Nanobody replacements against an acyl-CoA thioesterase from Actinomycetes

Target sequence: MAFEAQIPMRWGDMDTYGHINNAVFVTYLEQARVAAFASRPTDQTGNRMLSSGIVVVEHTIRYRRQVPFSSTPLRAVLWIGEVKSASYTTHYELWNDSAQPPELAATASTILAPINFETGRPRRLTPEEREYLLSFTAPEGSD

Starting nanobody, numbered sequentially along the chain: EVQLVESGGGVVQPGGSLRLSCVASRIDFDEEYFAWYRQTPGNQRDWLATISAFNTRDYADSVKGRFTVSRDNAKNTVYLQMNSLRPEDTALYYCRDMLEDYWGQGTLVTVSS

In silico complex, binder last:
Amino acid sequence: MAFEAQIPMRWGDMDTYGHINNAVFVTYLEQARVAAFASRPTDQTGNRMLSSGIVVVEHTIRYRRQVPFSSTPLRAVLWIGEVKSASYTTHYELWNDSAQPPELAATASTILAPINFETGRPRRLTPEEREYLLSFTAPEGSD
Amino acid sequence: EVQLVESGGGVVQPGGSLRLSCVASRIDFDEEYFAWYRQTPGNQRDWLATISAFNTRDYADSVKGRFTVSRDNAKNTVYLQMNSLRPEDTALYYCRDMLEDYWGQGTLVTVSS
Repeated sequence: MAFEAQIPMRWGDMDTYGHINNAVFVTYLEQARVAAFASRPTDQTGNRMLSSGIVVVEHTIRYRRQVPFSSTPLRAVLWIGEVKSASYTTHYELWNDSAQPPELAATASTILAPINFETGRPRRLTPEEREYLLSFTAPEGSD
Repeated sequence: EVQLVESGGGVVQPGGSLRLSCVASRIDFDEEYFAWYRQTPGNQRDWLATISAFNTRDYADSVKGRFTVSRDNAKNTVYLQMNSLRPEDTALYYCRDMLEDYWGQGTLVTVSS
């Protein structure tokens, strides 16, 4: 199932034109990931999966509409796309629910890679990590 | 010259069902998000439902639970399934491309006994 999160805007996120600064969207993507993966299970050593040694390889953000500041949070819809042996892709929609009807503010993707914390080198996802990531499926589809 | 063409309107009794279609042409359909609206004479168009390119769906409170929006990217078509229709659902129904702000010509739905 796709994950949904409410992402509060902060007053300091605005530019001088009264819209959320485009660079701040990267922080919203991070907040969405933190919310989505907050329930991630522990591994056999008692550590939460994907807790440390995850690096961002790439963000792609497509801005669809400017977002004025609002006390209404942005609604993030997040799912996992491709899961490779040593990387995975997170997809997002960011919705402005203060608009009527809700307006799509941005779409995005983030490529993430696990690393070995001590060496800094890439590592493979474990089968358990893969299974967990694959549980975040895209919103269900067609007629 | 984007074109949106609605169809499937008609006359139905209260409690009945209809499925509307909106066929889009000359558009990158897979990248666009669409909405359904309806309009009665003398009133503004009322938003009913939205569907994103990735099937995220939103509904107006007045139709939630009765109407379902869907899309078929292979056919460049957006659907509105309308169940449990009521006389107040009588209206001209439009689809809209939300990013490019194009509208269809509408299809008439009449709910009467």

All structures and effects on binding reported here came from computation, not from experiment.

Candidate 1. With tyrosine in place of Arg57 and glutamate in place of Asp58, both in the binder's CDR2, computed binding went down sharply. Arg57 had hydrogen-bonded to the backbone of target Glu140, and Asp58 had formed a salt bridge with target Arg75. The candidate could not be placed reliably on the target, and neither replacement could be blamed alone.

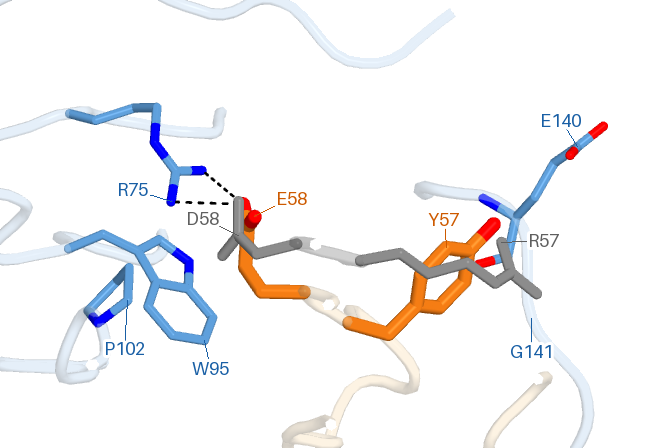
Tyr57 and Glu58 near target Arg75 and Glu140, with old side chains gray, new ones orange and target residues blue. Dashes in these pictures mark polar contacts in a single prediction; the text goes by what most predictions agree on, which may be fewer bonds.

Candidate 2. Phenylalanine in place of Tyr33, in CDR1, was predicted to be very damaging. The tyrosine had rested against target Trp95 and Leu104 and hydrogen-bonded to the Leu104 backbone. No dependable binding arrangement emerged. Since only the hydroxyl was removed, its hydrogen bond probably helped anchor the binder.

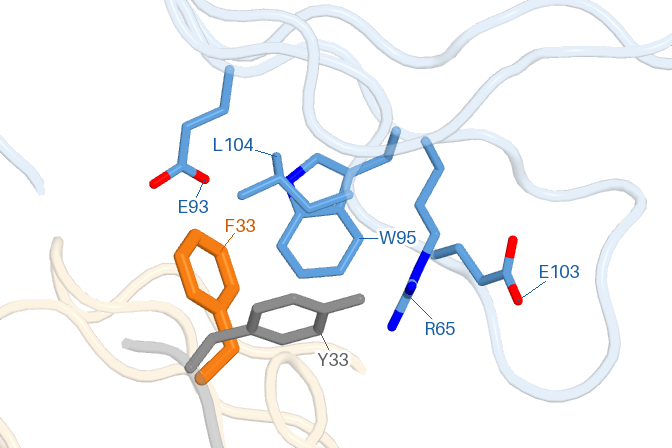
Phenylalanine in place of Tyr33, near target Trp95 and Leu104.

Candidate 3. Aspartate in place of Leu99, in CDR3, left computed binding about the same. The leucine had lain against Arg64 in a target loop, and the aspartate formed a salt bridge with it. However, binder Glu31 lost its own bridge to Arg64, so one charge pair may simply have displaced another. Binder Asn55 also lost its packing on target Pro139. The starting sequence remained the best design so far.

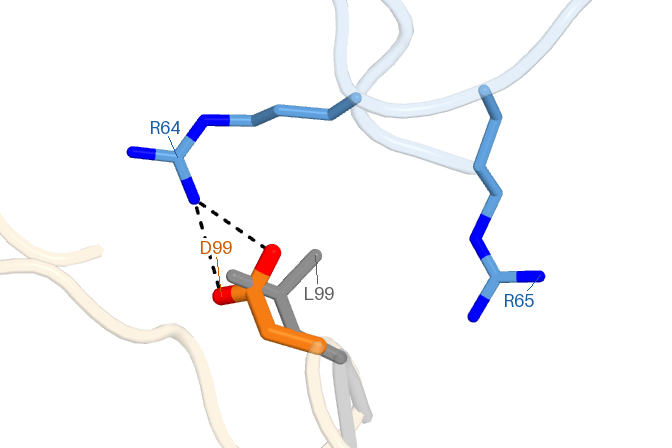
Aspartate in place of Leu99, beside target Arg64 and Arg65.

Candidate 4. Isoleucine in place of Thr50 (CDR2) and phenylalanine in place of Leu99 gave a poorer predicted binder. The new side chains touched the same target residues as the old, Trp95 and Arg64 respectively. Binder Tyr37 gained contact with target Pro101, but Glu31 traded its Arg64 salt bridge for a backbone hydrogen bond, and Asp58 came near the like-charged Asp97. These electrostatic costs may have outweighed the added packing.

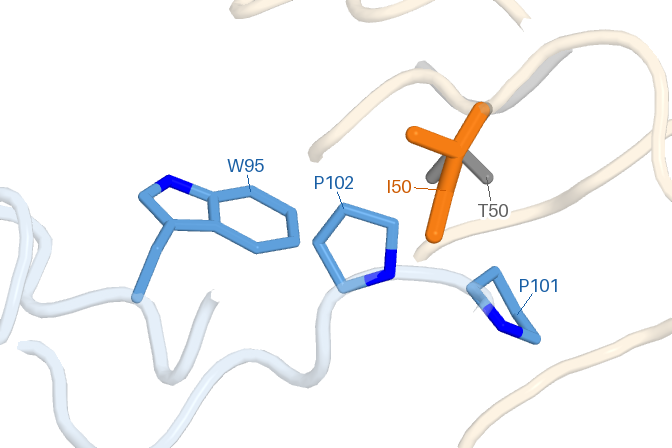
Isoleucine in place of Thr50, near target Trp95, Pro101 and Pro102.

Candidate 5. With arginine in place of Thr56 and methionine in place of Arg57, this CDR2 candidate was expected to be a much weaker binder. Thr56 had hydrogen-bonded to Glu93 and leaned on Trp95, both on target strands. The modelled position was too uncertain to read new contacts. A long arginine might not have fitted there, and methionine could not reproduce the side-chain hydrogen bond of Arg57.

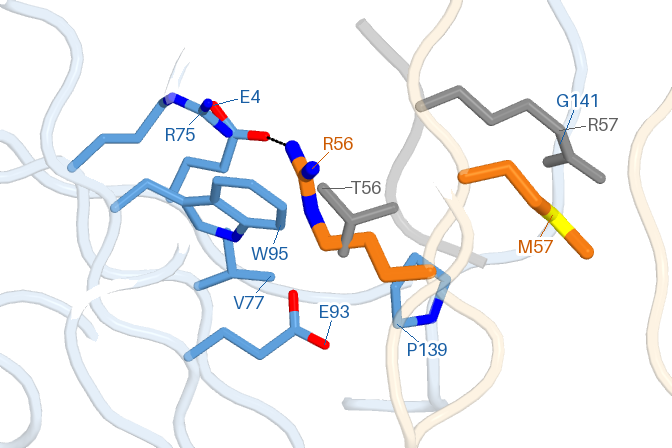
Arg56 and Met57 near target Glu93, Trp95 and Gly141.

Candidate 6. Valine in place of Thr56, with glutamate in place of Asp58, sent computed binding far down. Valine touched target Val77, Glu93, Trp95 and Pro139 but lacked the hydroxyl that had bonded to Glu93. Glutamate kept the Arg75 salt bridge. A nonpolar group beside the Glu93 carboxylate was a plausible cause, though the longer acid may also have contributed.

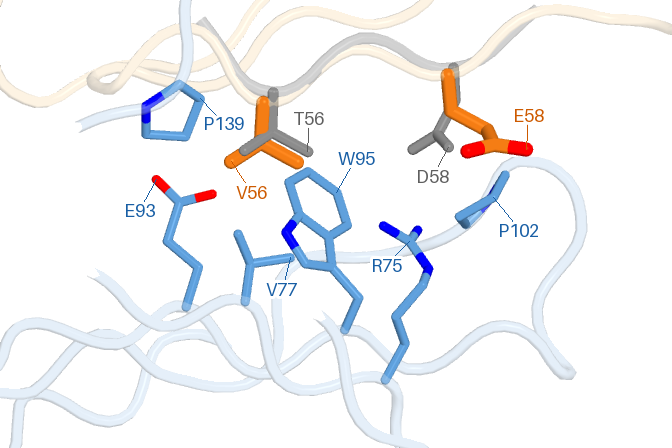
Val56 and Glu58 near target Arg75, Glu93 and Trp95.

Candidate 7. Serine in place of Tyr33 and valine in place of Leu99 made a far poorer predicted binder. No trustworthy complex was obtained. Serine was presumably too short to cover target Trp95 and Leu104 or reach the backbone as tyrosine had, while the effect of valine near Arg64 could not be separated.

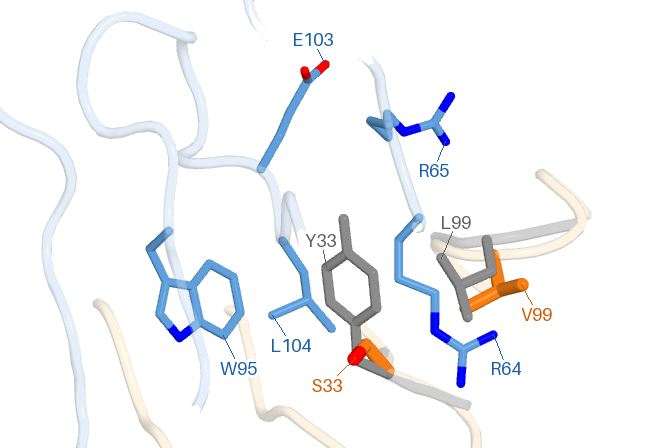
Ser33 and Val99, overlaid on the earlier design's pose, near target Arg64, Trp95 and Leu104.

Candidate 8. Leucine in place of Phe54, in CDR2, was predicted to bind much more weakly. Both side chains packed against target Trp79 and Glu93, so the contact partners did not explain the drop. A broad, flat ring may have matched the tryptophan surface better than a branched chain.

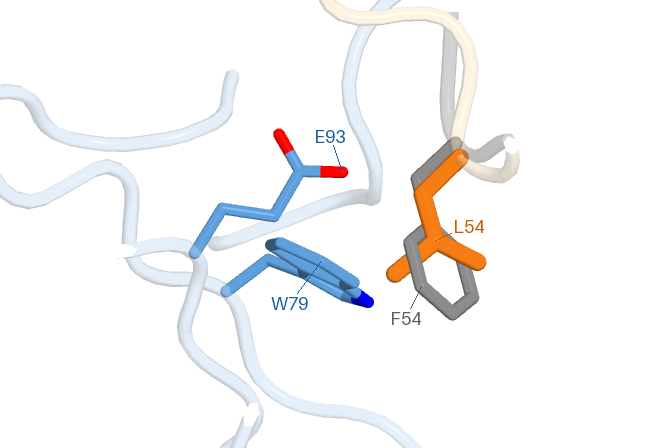
Leucine in place of Phe54, against target Trp79 and Glu93.

Candidate 9. Methionine in place of Ser52 (CDR2), together with leucine in place of Phe54, was predicted to be severely damaging. The small serine had hydrogen-bonded to target Glu93 while lying against Trp95, a combination methionine was unlikely to match. The candidate found no convincing position, but Leu54 alone had already been costly, leaving methionine's share unclear.

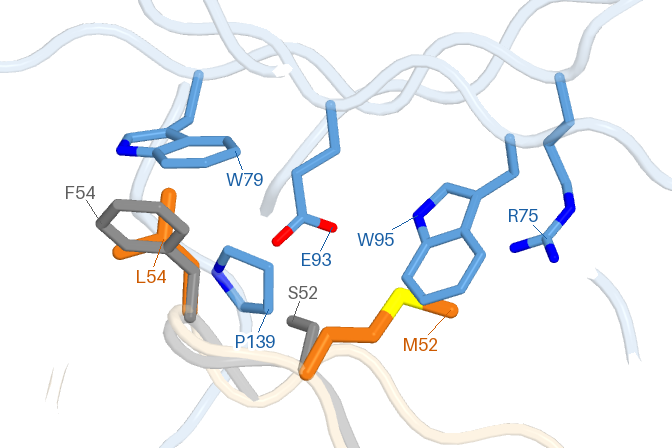
Met52 and Leu54, overlaid on the earlier design's pose, near target Trp79, Glu93 and Trp95.

Candidate 10. With glutamine in place of Leu99, computed binding went up. Glutamine kept the packing against target Arg64 and added hydrogen bonds to the Arg64 backbone and, through a backbone contact, to Arg65. Binder Glu31 gained a backbone hydrogen bond to Arg64, although Asn55 lost its packing on Pro139. Unlike aspartate, the neutral amide seemed to engage this loop without competing with Glu31. This became the best design so far.

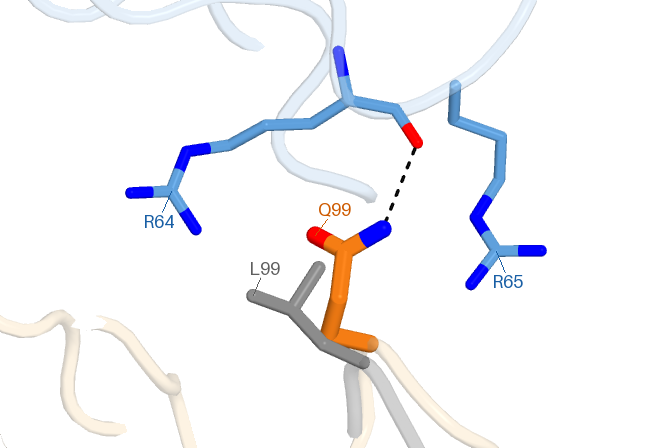
Glutamine in place of Leu99, beside target Arg64 and Arg65.

Candidate 11. Isoleucine in place of Thr56 and asparagine in place of Asp58 yielded a weaker predicted binder than candidate 10. Like valine, isoleucine touched target Val77, Glu93, Trp95 and Pro139 without hydrogen-bonding to Glu93. Asparagine reduced the Arg75 salt bridge to a hydrogen bond. Either loss could have been responsible.

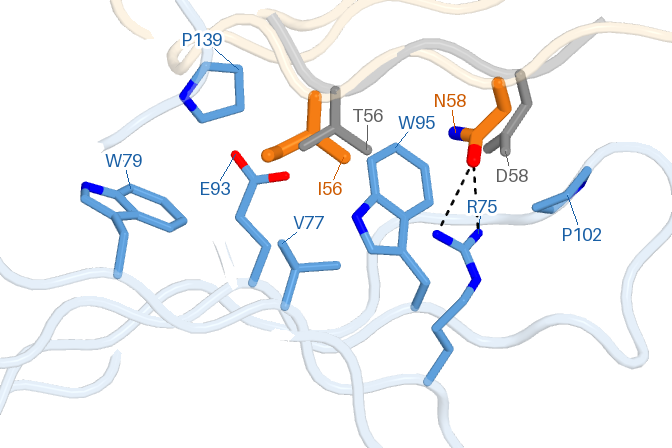
Ile56 and Asn58 near target Arg75, Val77, Glu93 and Trp95.

Candidate 12. Serine in place of Glu32 (CDR1) and valine in place of Asn55 (CDR2) were together predicted to be advantageous. Glu32 had made no steady contact, and serine only grazed target Arg64. Asn55 had brushed target Pro139 and Glu140, whereas valine settled against Trp79, with a backbone hydrogen bond to Glu93. Binder Phe54 also reached target Thr107, and Thr56 gained a hydrogen bond to Trp95, suggesting a better seated CDR2. Both replacements joined Gln99 in the best design so far.

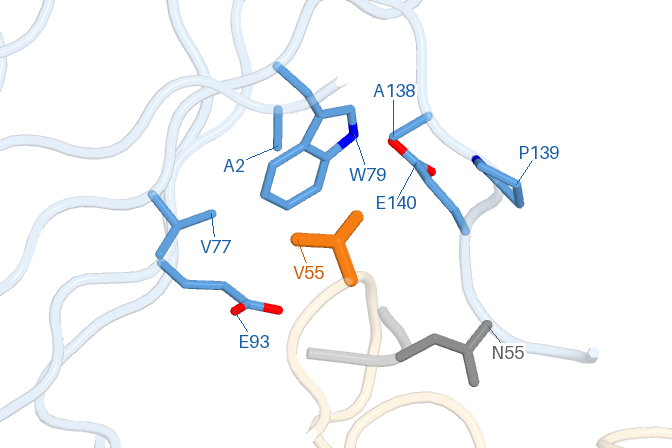
Valine in place of Asn55, near target Trp79, Glu93, Pro139 and Glu140.

Candidate 13. Asparagine in place of Ser52 and alanine in place of Phe54 lowered computed binding greatly. Phe54 had by then covered target Trp79, Glu93 and Thr107 and paired backbones with Gly141. No reliable placement was found. Alanine could hardly have filled the ring's space, and asparagine may have disturbed the serine's bond to Glu93.

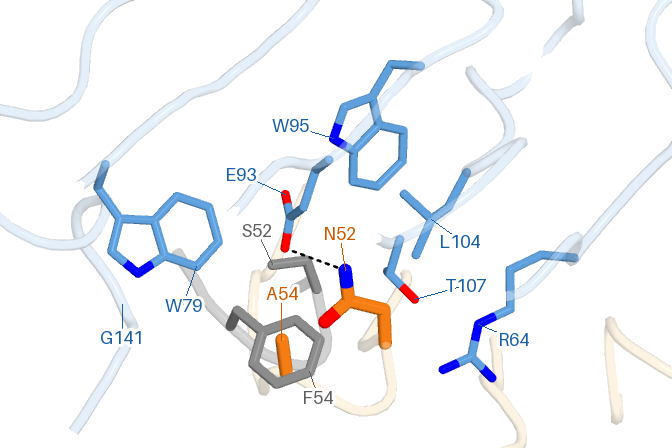
Asn52 and Ala54 near target Trp79, Glu93, Trp95 and Thr107.

Candidate 14. Serine in place of Arg57 was predicted to bind more weakly. In the best design so far, the arginine reached the target's C-terminal tail, hydrogen-bonding to the Gly141 backbone and forming a salt bridge with Asp143. Serine made no lasting contact, and binder Thr56 lost its hydrogen bond to Trp95. Length and positive charge both seemed useful here.

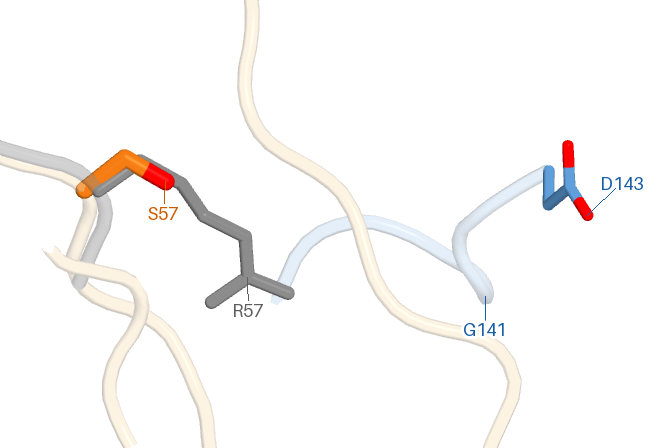
Serine in place of Arg57, near target Gly141 and Asp143.

Candidate 15. Arginine in place of Ile51 and lysine in place of Arg57, both in CDR2, gave what was expected to be a stronger binder. Ile51 had scarcely reached target Asp143; arginine formed a salt bridge with it and took over the hydrogen bond to the Gly141 backbone. Lys57 retained its predecessor's Asp143 bridge, and Val55 gained packing on target Glu140. Two positive side chains probably suited the acidic tail better than one. The pair was carried into the best design so far.

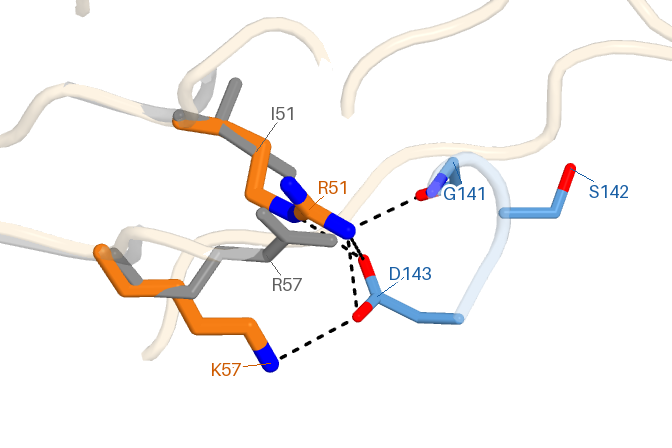
Arg51 and Lys57 beside target Gly141, Ser142 and Asp143.

Candidate 16. With valine in place of Tyr33 and tryptophan in place of Ala53 (CDR2), computed binding went down. Valine still touched target Leu104 but lost Trp95 and the hydrogen bond. Ala53 had only skimmed target Arg64, Glu93 and Gly141, and tryptophan offered just a backbone pairing with Gly141. Binder Phe54, Val55 and Gln99 each lost an interaction too. The result fitted a need for Tyr33, although tryptophan's bulk may have shared the blame.

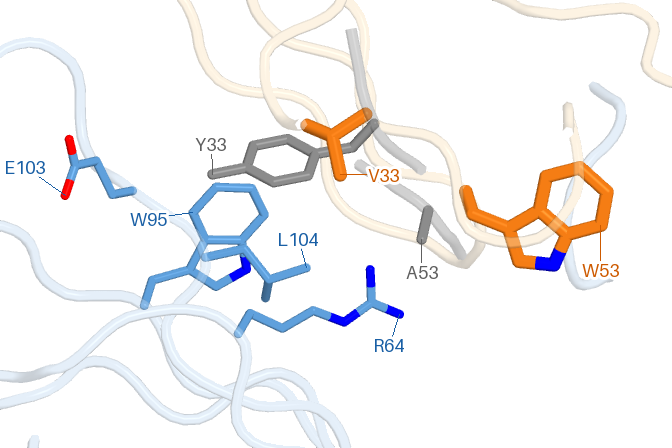
Val33 and Trp53 near target Arg64, Trp95 and Leu104.

Candidate 17. Asparagine in place of Val55, restoring the original residue, gave a poorer predicted binder. It kept the contact with target Trp79 and the backbone bond to Glu93 but no longer packed on Glu140. Binder Phe54 lost its backbone pairing with Gly141, while framework Asn73 gained contact with Ser142. This single change supported valine, whose compact nonpolar side chain may have helped hold the tail beside Trp79.

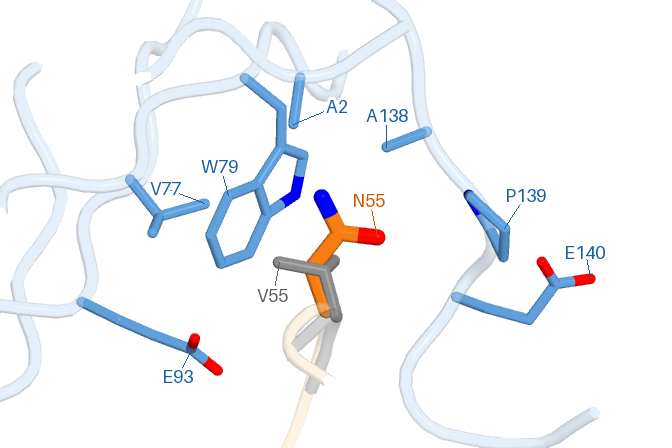
Asparagine in place of Val55, near target Trp79, Glu93 and Glu140.

Candidate 18. Proline in place of Ala53 and leucine in place of Gln99 were predicted to be tolerated, with essentially no change. Proline packed against target Leu104, while leucine gave up glutamine's hydrogen bonds and made only glancing contact with Arg64 and Arg65. Given candidate 10, a gain at position 53 may have offset a loss at 99, but proline was never tried alone. Neither was kept.

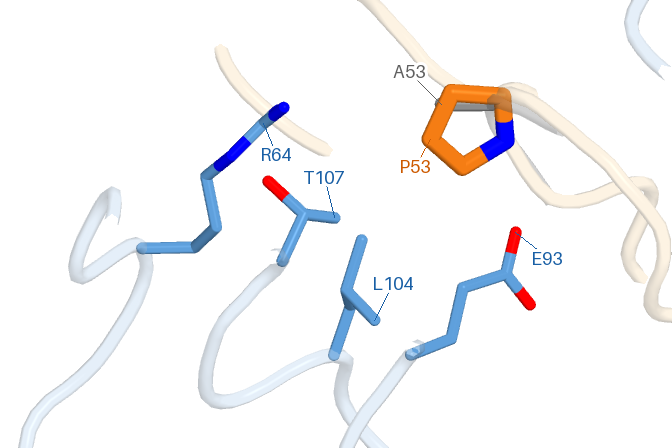
Proline in place of Ala53, near target Arg64, Glu93 and Leu104.

Candidate 15 was the best overall, carrying Ser32, Arg51, Val55, Lys57 and Gln99. Its interface was modelled with confidence, and it was predicted to bind far more tightly than the starting nanobody.

Final sequence: EVQLVESGGGVVQPGGSLRLSCVASRIDFDESYFAWYRQTPGNQRDWLATRSAFVTKDYADSVKGRFTVSRDNAKNTVYLQMNSLRPEDTALYYCRDMQEDYWGQGTLVTVSS

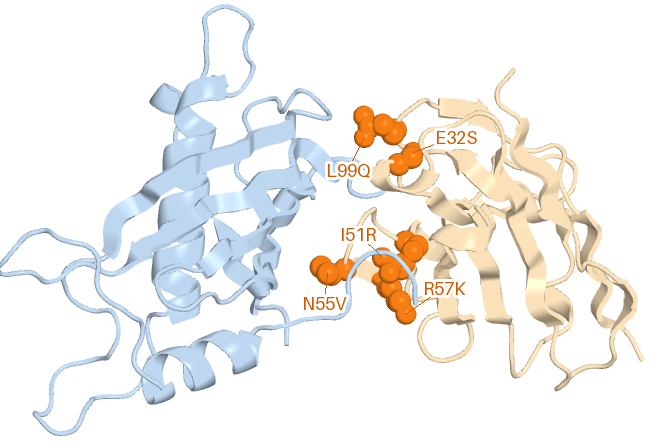
The final complex, with the target pale blue, the binder pale orange and side chains that differ from the start as orange spheres.

On the target's strands, the predictions favored aromatic packing combined with well-placed hydroxyls: binder Tyr33 against Trp95 and Leu104, Phe54 and a compact nonpolar Val55 against Trp79, and small Ser52 and Thr56 bonding to Glu93. Around that core they favored complementary charge, with Glu31 facing target Arg62 and Arg64, Asp58 facing Arg75, and long basic residues at 51 and 57 facing Asp143. A neutral amide at 99 suited the Arg64–Arg65 loop, where an acid brought no gain.

The predictions argued against removing the Tyr33 hydroxyl or the Phe54 ring, returning asparagine to 55, or putting a short neutral residue at 57. Changes at 52, 56 and 58 also fared badly, though they were tried only in pairs. Extra nonpolar contact was generally not predicted to repay a lost hydrogen bond or salt bridge.